# Fitting a helical minibinder to a MarR-family regulator

This site poses a problem of mixed chemistry: a binder must cover exposed aromatic and aliphatic side chains while finding partners for the charges and hydroxyls among them. The target was a MarR-family DNA-binding transcriptional regulator from Bacillota. All structures and binding outcomes here were computed, and none was measured in an assay.

Target sequence: MIHQKEFITASLIVKLGNAVTYYRNMKMEDIGLTSVQSDALIAMLRDPEITASQLKERLNLSQSTVAGIIERLESKGLVSKVTDPDDARKTHLIPTEKGRQLEDKLREIALDIQKALLRGMNADEQAEFSRLLGIALENLNEVRKS

Starting 73-residue binder: REEQVRALTRAYNRIMYDLRQDFLGKVDEAFEKAGGDPALERRAMRAVAEANLEAQNAVTDLYYDRLYEILNQ

Here is the predicted structure of the unmutated complex.
């Protein structure tokens, strides 16, 4: 029988990414946001004049999905839409004060995920794991540029 | 061989994109049905997220099984 052993590392990396996303979604339950909805809010916090079109590209989502995310954030009072004064076709997504106040909680969730991910590894193992992942990421970034 | 790998990768990327859209849609639908009840939202989120994770992992396994077959022809 054909055996997956040759690709176990790549498969585990993908499955690990899926599991991290699952864990983030579970931690976000108390906020009432999905992992992608929180990524959208973070993008708006870091780029206060981001447009819906820019957000769509950054998150690699369909137009209808991005619209739904924006509606969800707006309905929870986390984001406001503001029409660009120089171009009525552009809408900027601006975090509200309530949205800004979630930043610390989002940071706390990220730290909890980090801790859960590394549980059972000692300090040397954690450092080596991060270093090796960085090497692998850089190798794949170099292939993409070639 | 290279053409087969490219076609497989495109199919994989399309399916993973669709699963992400499907997850977000199902969460929105489930949250609407929960009517703002935090316990119902939590339960619905868990159910949808678990099914989606299972699907993502299954697609990943199929991708690498098929990739192995192509590369060992």
């Amino acid at each position: 029988m054909i055996h997956q052993k040759e690709f176990i590392t790549a498969s585990l990396i993908v499955k690990l990414g899926n599991a991290v996303t699952y864990y983030r979604n579970m931690k976000m339950e108390d906020i009432g946001l999905t992992s992608v909805q929180s990524d959208a809010l973070i993008a708006m916090l870091r780029d206060p004049e981001i447009t819906a079109s820019q957000l769509k590209e950054r998150l690699n989502l369909s137009q209808s999905t991005v619209a739904g995310i924006i509606e969800r954030l707006e309905s929870k009072g986390l984001v406001s839409k503001v029409t660009d004064p120089d171009d009525a076709r552009k809408t900027h997504l601006i975090p509200t004060e309530k949205g800004r106040q979630l930043e610390d909680k989002l940071r706390e969730i990220a730290l909890d995920i980090q801790k859960a991910l590394l549980r059972g590894m000692n300090a040397d193992e954690q450092a080596e794991f991060s270093r090796l992942l960085g090497i692998a990421l850089e190798n794949l970034n170099e292939v993409r540029k070639s | 061989r290279e053409e087969q790998v490219r076609a497989l990768t495109r199919a994989y990327n399309r399916i993973m994109y669709d699963l992400r859209q499907d997850f977000l849609g199902k969460v929105d639908e489930a949250f609407e049905k929960a009517g703002g009840d935090p316990a119902l939202e939590r339960r619905a989120m868990r159910a949808v997220a678990e099914a989606n994770l299972e699907a993502q992992n299954a697609v990943t396994d199929l991708y690498y099984d098929r990739l192995y077959e192509i590369l060992n022809q």

Substitutions always refer to the binder. Each design was built on the best so far, called the reference.

## Helix 3 and the loop after helix 1

The first design was Q56→M + Y68→T, both in helix 3. Q56 had rested against target N18, and Y68 against target E6 and F7. Given this pair, the model expected improved binding, so it became the reference. M56 stayed on N18, T68 met target H3, and binder L71 and N72 reached target I2. A smaller residue at 68 may have let the helix end settle closer.

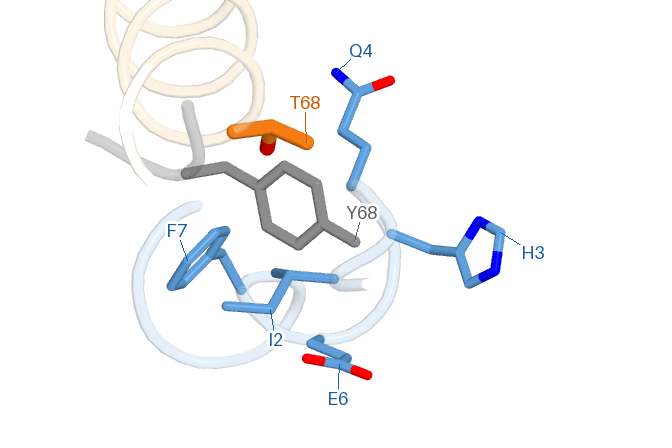
Y68→T near target I2, H3, E6 and F7, with the old side chain gray, the new one orange and target residues blue. Dashes in these pictures mark polar contacts in a single prediction; the description keeps to bonds found in a majority of the models.

Next came Q21→E + L67→E. Q21, in the loop, had hydrogen-bonded to target T65, while L67 lay against target F7. The prediction was strongly affinity-reducing, and no reliable binding mode emerged. Glutamate cannot donate hydrogen bonds as glutamine does and is a poor partner for a phenyl ring, so either change could have been responsible.

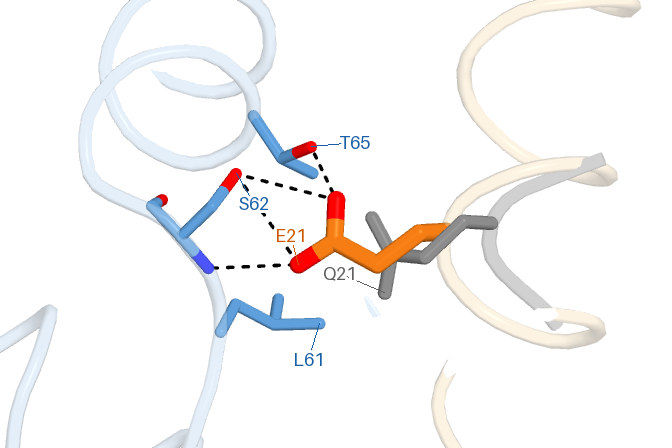
Q21→E near target L61, S62 and T65.

## Helix 2 and the length of helix 3

In F23→S + R46→K, helix 2's F23 had covered target N25 and T34, and helix 3's R46 had touched target M26 and formed a salt bridge with target E29. Next to the reference, this variant was predicted to bind worse. S23 made no lasting contact, and K46 kept only M26. The lost salt bridge was a plausible cause, though not an isolated one.

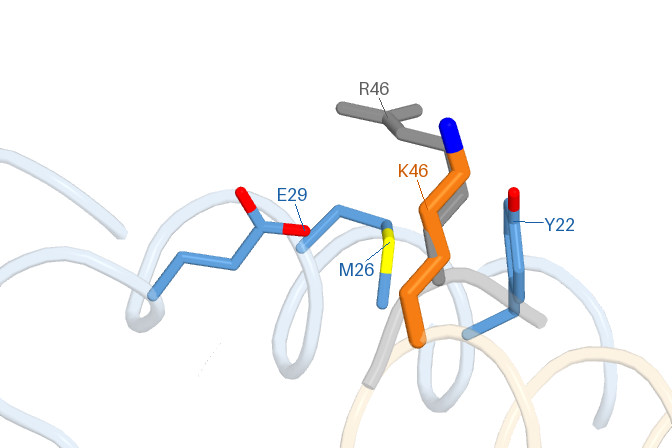
R46→K near target Y22, M26 and E29.

A47→I + Y64→F changed a helix 3 residue with no stable target contact and another lying across target F7, A10 and S11. Predicted affinity rose above the baseline, and both were carried forward. I47 remained off the target, and F64 kept the same neighbors. The contacts did not explain the gain, though a largely nonpolar patch might prefer a ring without a hydroxyl.

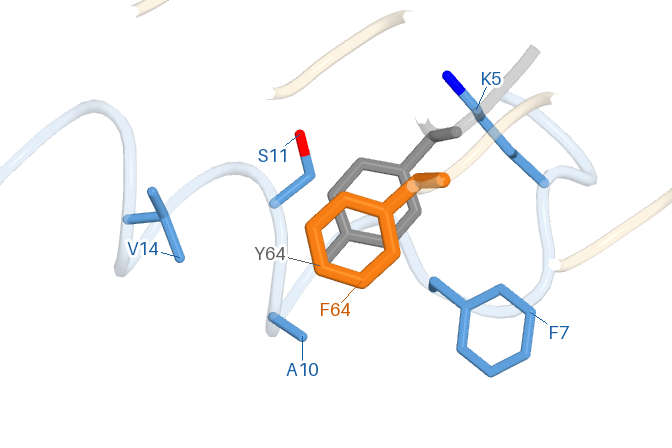
Y64→F near target F7, A10 and S11.

F23→P + A39→E + M45→R replaced the ring on target N25 and T34, a noncontacting alanine in helix 3, and a methionine on target T34. The model expected greatly improved binding, making this the reference. R45 formed a salt bridge with target E29, while P23 and E39 had no persistent contacts.

Nearby, binder R20 traded target L61 for a hydrogen bond to target N18, Q21 gained target L61 and the S62 backbone, and L24 left target T34 and V36. Charge pairing and a proline-reshaped loop may both have helped. Evidently the F23 ring was dispensable in this combination.

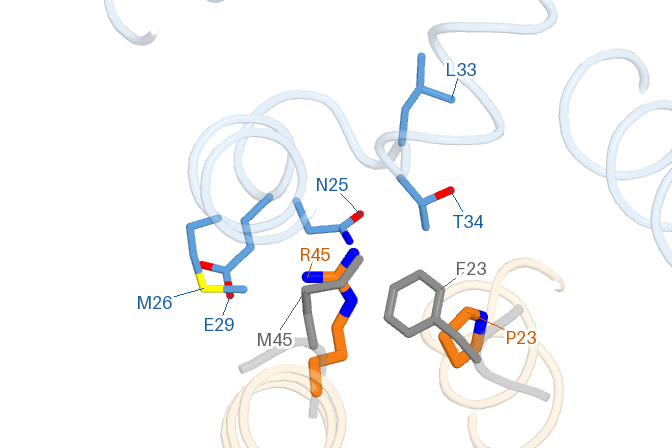
M45→R and F23→P near target N25, E29 and T34.

E50→R + T68→L altered helix 3 residues that leaned on target Y22 and only grazed target F7, respectively. The pair came out roughly affinity-neutral in the prediction and was not kept. R50 stayed on Y22, L68 reached F7, and binder L24 regained target T34, so extra contact brought no apparent benefit.

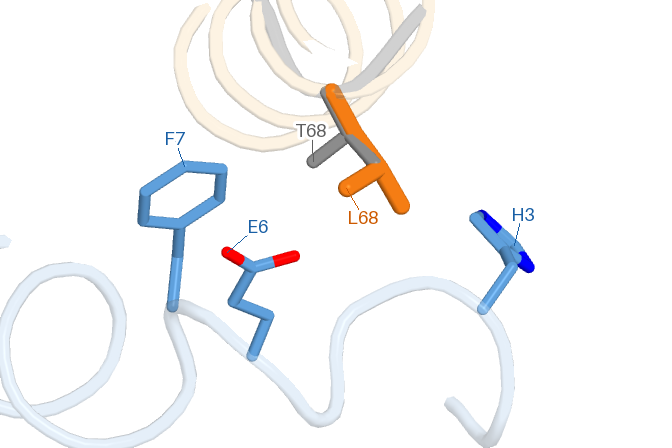
T68→L near target H3, E6 and F7.

## The faces opposite target T65, F7 and K15

Q21→Y + F64→H followed. Q21 had touched target L61 and hydrogen-bonded to S62 and T65, while F64 covered target F7, A10 and S11. This variant was modelled as binding far worse than the reference, with no dependable placement. Tyrosine may have crowded the loop site, or histidine may have been too polar for the F7 patch.

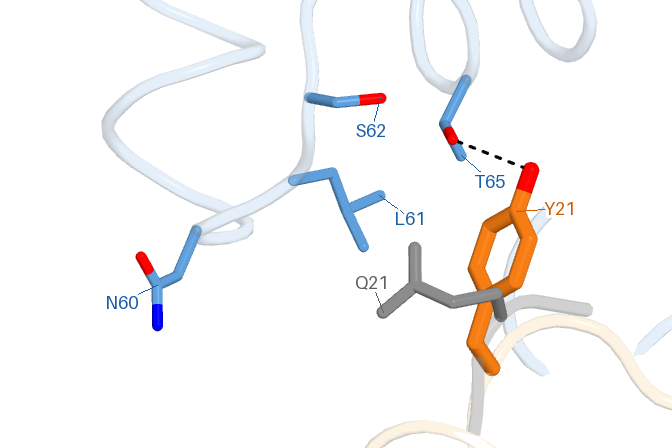
Q21→Y near target L61, S62 and T65.

L24→T + F64→L changed a helix 2 residue lying on target N25 along with that same ring over target F7, A10 and S11. Against the baseline, it lowered computed affinity. T24 shifted to target T34, and L64 kept F7 and S11 but lost A10. Leucine perhaps covered the patch less fully, although T24 could also have contributed.

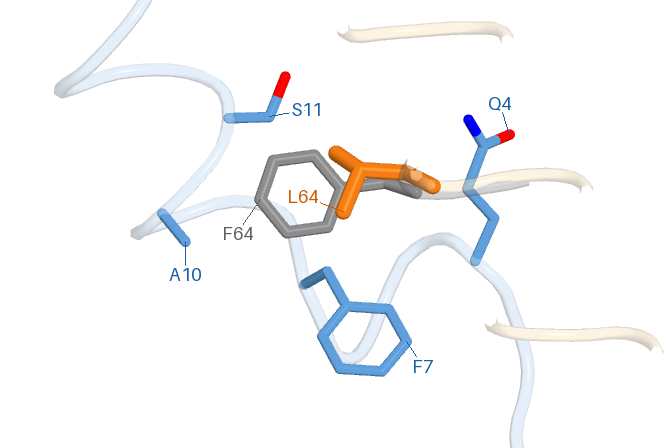
F64→L near target F7, A10 and S11.

E32→D + D61→A involved salt bridges from helix 2 to target R72 and from helix 3 to target K15. The model expected diminished binding. D32 held its bridge, A61 lost steady contact, and the binder's C-terminal end picked up target I2. Leaving K15 without its acid was the likelier cost.

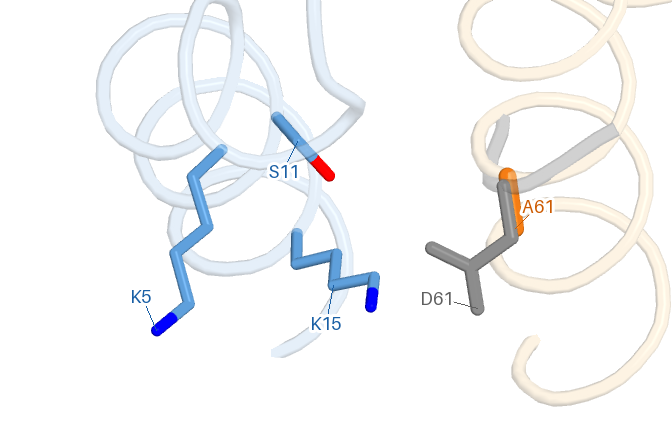
D61→A near target S11 and K15.

## The loop and its flanking helices

Q21→A + D22→T changed adjacent loop residues. Q21 had engaged target L61, S62 and T65, while D22 hydrogen-bonded to target T34 and Q37 and nestled against V36 and I69. The prediction was sharply affinity-reducing, with no trustworthy pose. Alanine has no side-chain hydrogen bonds and threonine cannot mimic a carboxylate, so the loop probably lost its polar anchoring.

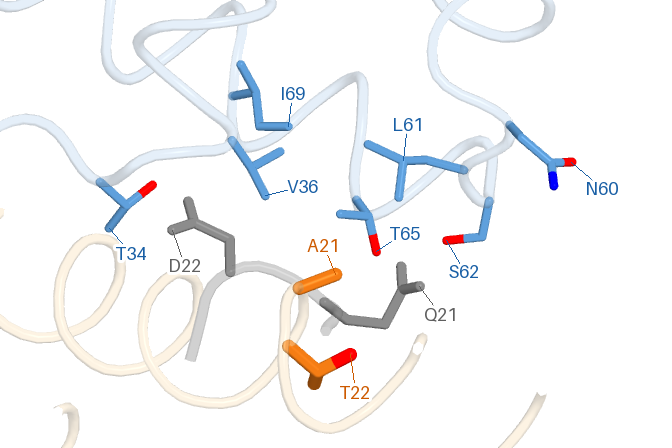
Q21→A and D22→T near target T34, V36, S62, T65 and I69.

In Y12→R + D22→E + E50→T, helix 1's Y12 had only brushed target V14, D22 had bonded to target T34 and Q37, and E50 had touched target Y22. Predicted binding was far worse than the reference's, and the complex could not be placed reliably. An extra methylene may have pushed the carboxylate past its partners, but the other substitutions clouded that inference.

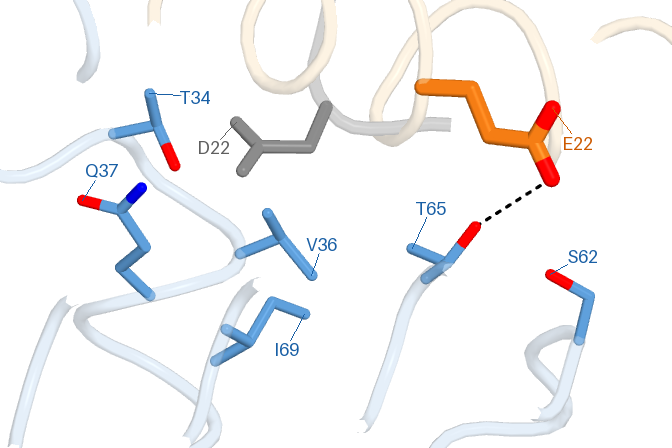
D22→E near target T34, V36, Q37 and I69.

Y17→F + E54→D + L62→A combined a helix 1 ring, which lay along target N60, L61 and S62 and bonded to the S62 backbone, with helix 3 positions lacking stable contacts. Computed affinity stayed near baseline, and the reference stood. F17 kept the packing without the hydrogen bond, suggesting that the hydroxyl added little. D54 and A62 stayed off the target.

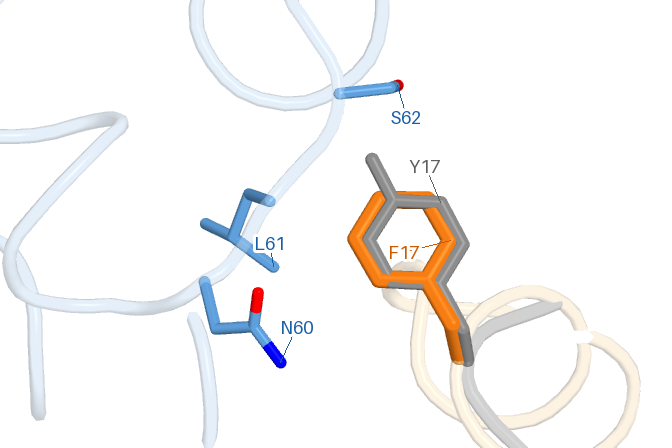
Y17→F near target N60, L61 and S62.

D22→Y + E50→V replaced the aspartate bonded to target T34 and Q37 and the glutamate on target Y22. The model expected greatly diminished binding and found no convincing arrangement. A bulky ring probably fitted poorly between target V36 and I69, though valine's share remained unknown.

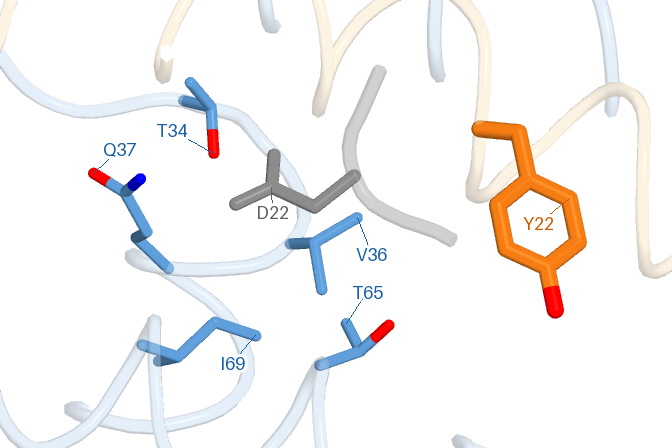
D22→Y near target T34, V36, Q37 and I69, with the variant laid onto the earlier design's pose.

Q21→D + M56→Q changed the loop's link to target L61, S62 and T65 and restored the original residue facing target N18. The prediction was about affinity-neutral, so neither was kept. D21 preserved the hydrogen bonds to S62 and T65, Q56 stayed on N18, and binder Y17 gained a bond to the target L61 backbone. Negative charge was therefore tolerated at 21, and side-chain geometry probably mattered more.

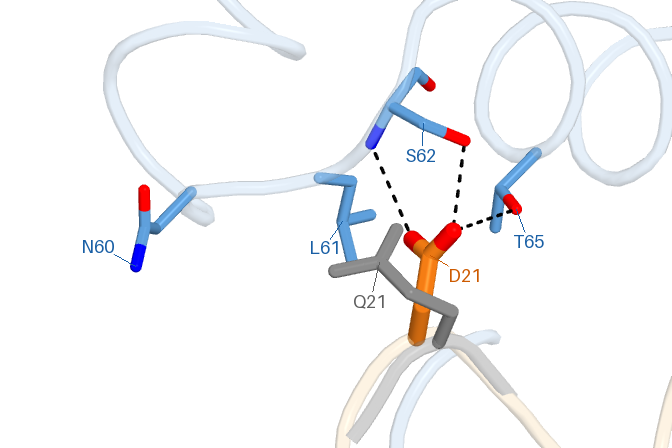
Q21→D near target L61, S62 and T65.

## Around target R72, Y22 and S62

In D28→H + L67→I, helix 2's D28 had skimmed target T34 and R72, and L67 had rested on target F7. The variant was predicted to bind about as well as the reference, which was retained. I67 stayed on F7. H28 hydrogen-bonded to R72 and binder K26 to target T65, but binder E32 lost its R72 salt bridge, so gains and losses may have cancelled.

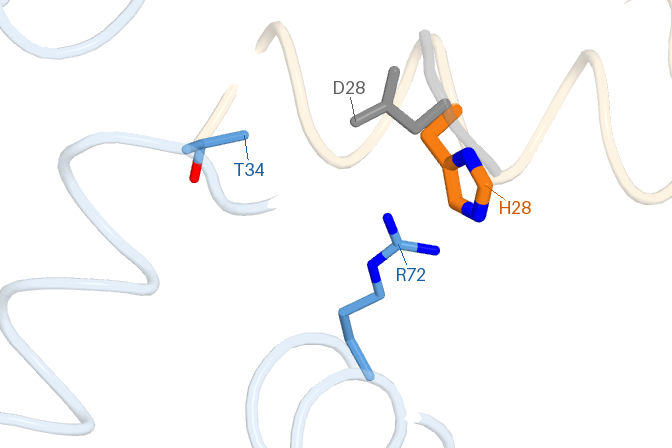
D28→H near target T34 and R72.

E50→R + N72→S altered the residue against target Y22 and one near the C terminus with no lasting contact. Modelled affinity remained around baseline, leaving the reference in place. R50 added a hydrogen bond to Y22, and S72 stayed clear. Position 50 again accepted either charge, perhaps because both long side chains could lie along the ring.

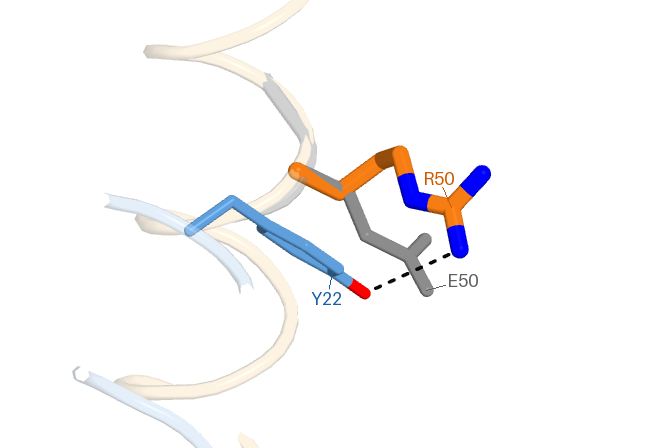
E50→R beside target Y22.

Q21→T + L67→R replaced the glutamine bonded to target S62 and T65 and the leucine on target F7. The model expected much weaker binding and gave no credible pose. Branched threonine may have missed the loop's hydrogen bonds, or a charge may have disrupted the F7 patch.

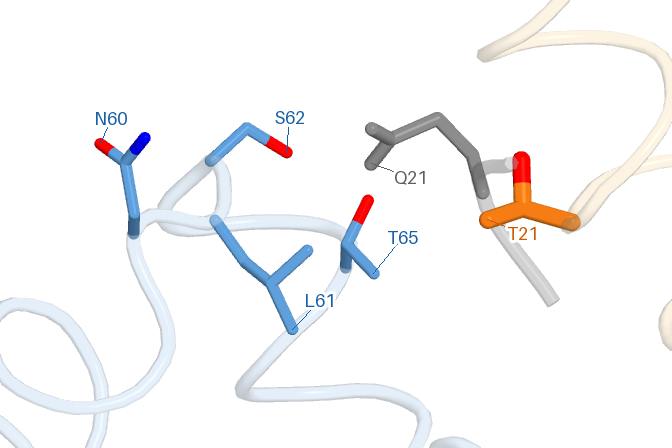
Q21→T near target L61, S62 and T65.

## What this target wants from a binder

The best design carried F23→P + A39→E + M45→R + A47→I + Q56→M + Y64→F + Y68→T. It had a confidently modelled interface and was predicted to bind far better than the start.

Final sequence: REEQVRALTRAYNRIMYDLRQDPLGKVDEAFEKAGGDPELERRARRIVAEANLEAMNAVTDLYFDRLTEILNQ

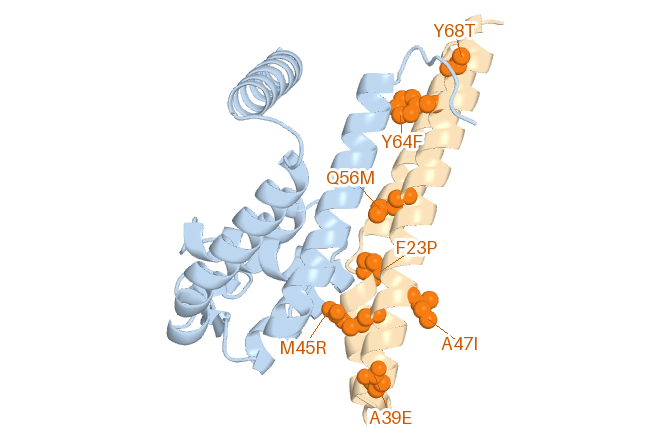
The final complex, with the target pale blue, the binder pale orange and side chains that differ from the start as orange spheres.

The predictions favored a precisely fitted polar loop: glutamine or aspartate at binder position 21 for target S62 and T65, and aspartate at 22 for target T34 and Q37. Every other residue tried there came with loss of a reliable pose, although always alongside other substitutions. Beside the loop, either tyrosine or phenylalanine served at 17.

Along helix 3, they favored arginines at 45 and 46 facing target E29, an acid at 61 facing target K15, and nonpolar cover for target F7 from phenylalanine at 64, leucine or isoleucine at 67, and leucine at 71. Positions 50 and 56 allowed some choice among long side chains.

On this evidence, the changes to avoid were bulk or branching at 21 and 22, charge at 67, a smaller or more polar residue at 64, and loss of the helix 3 salt bridges.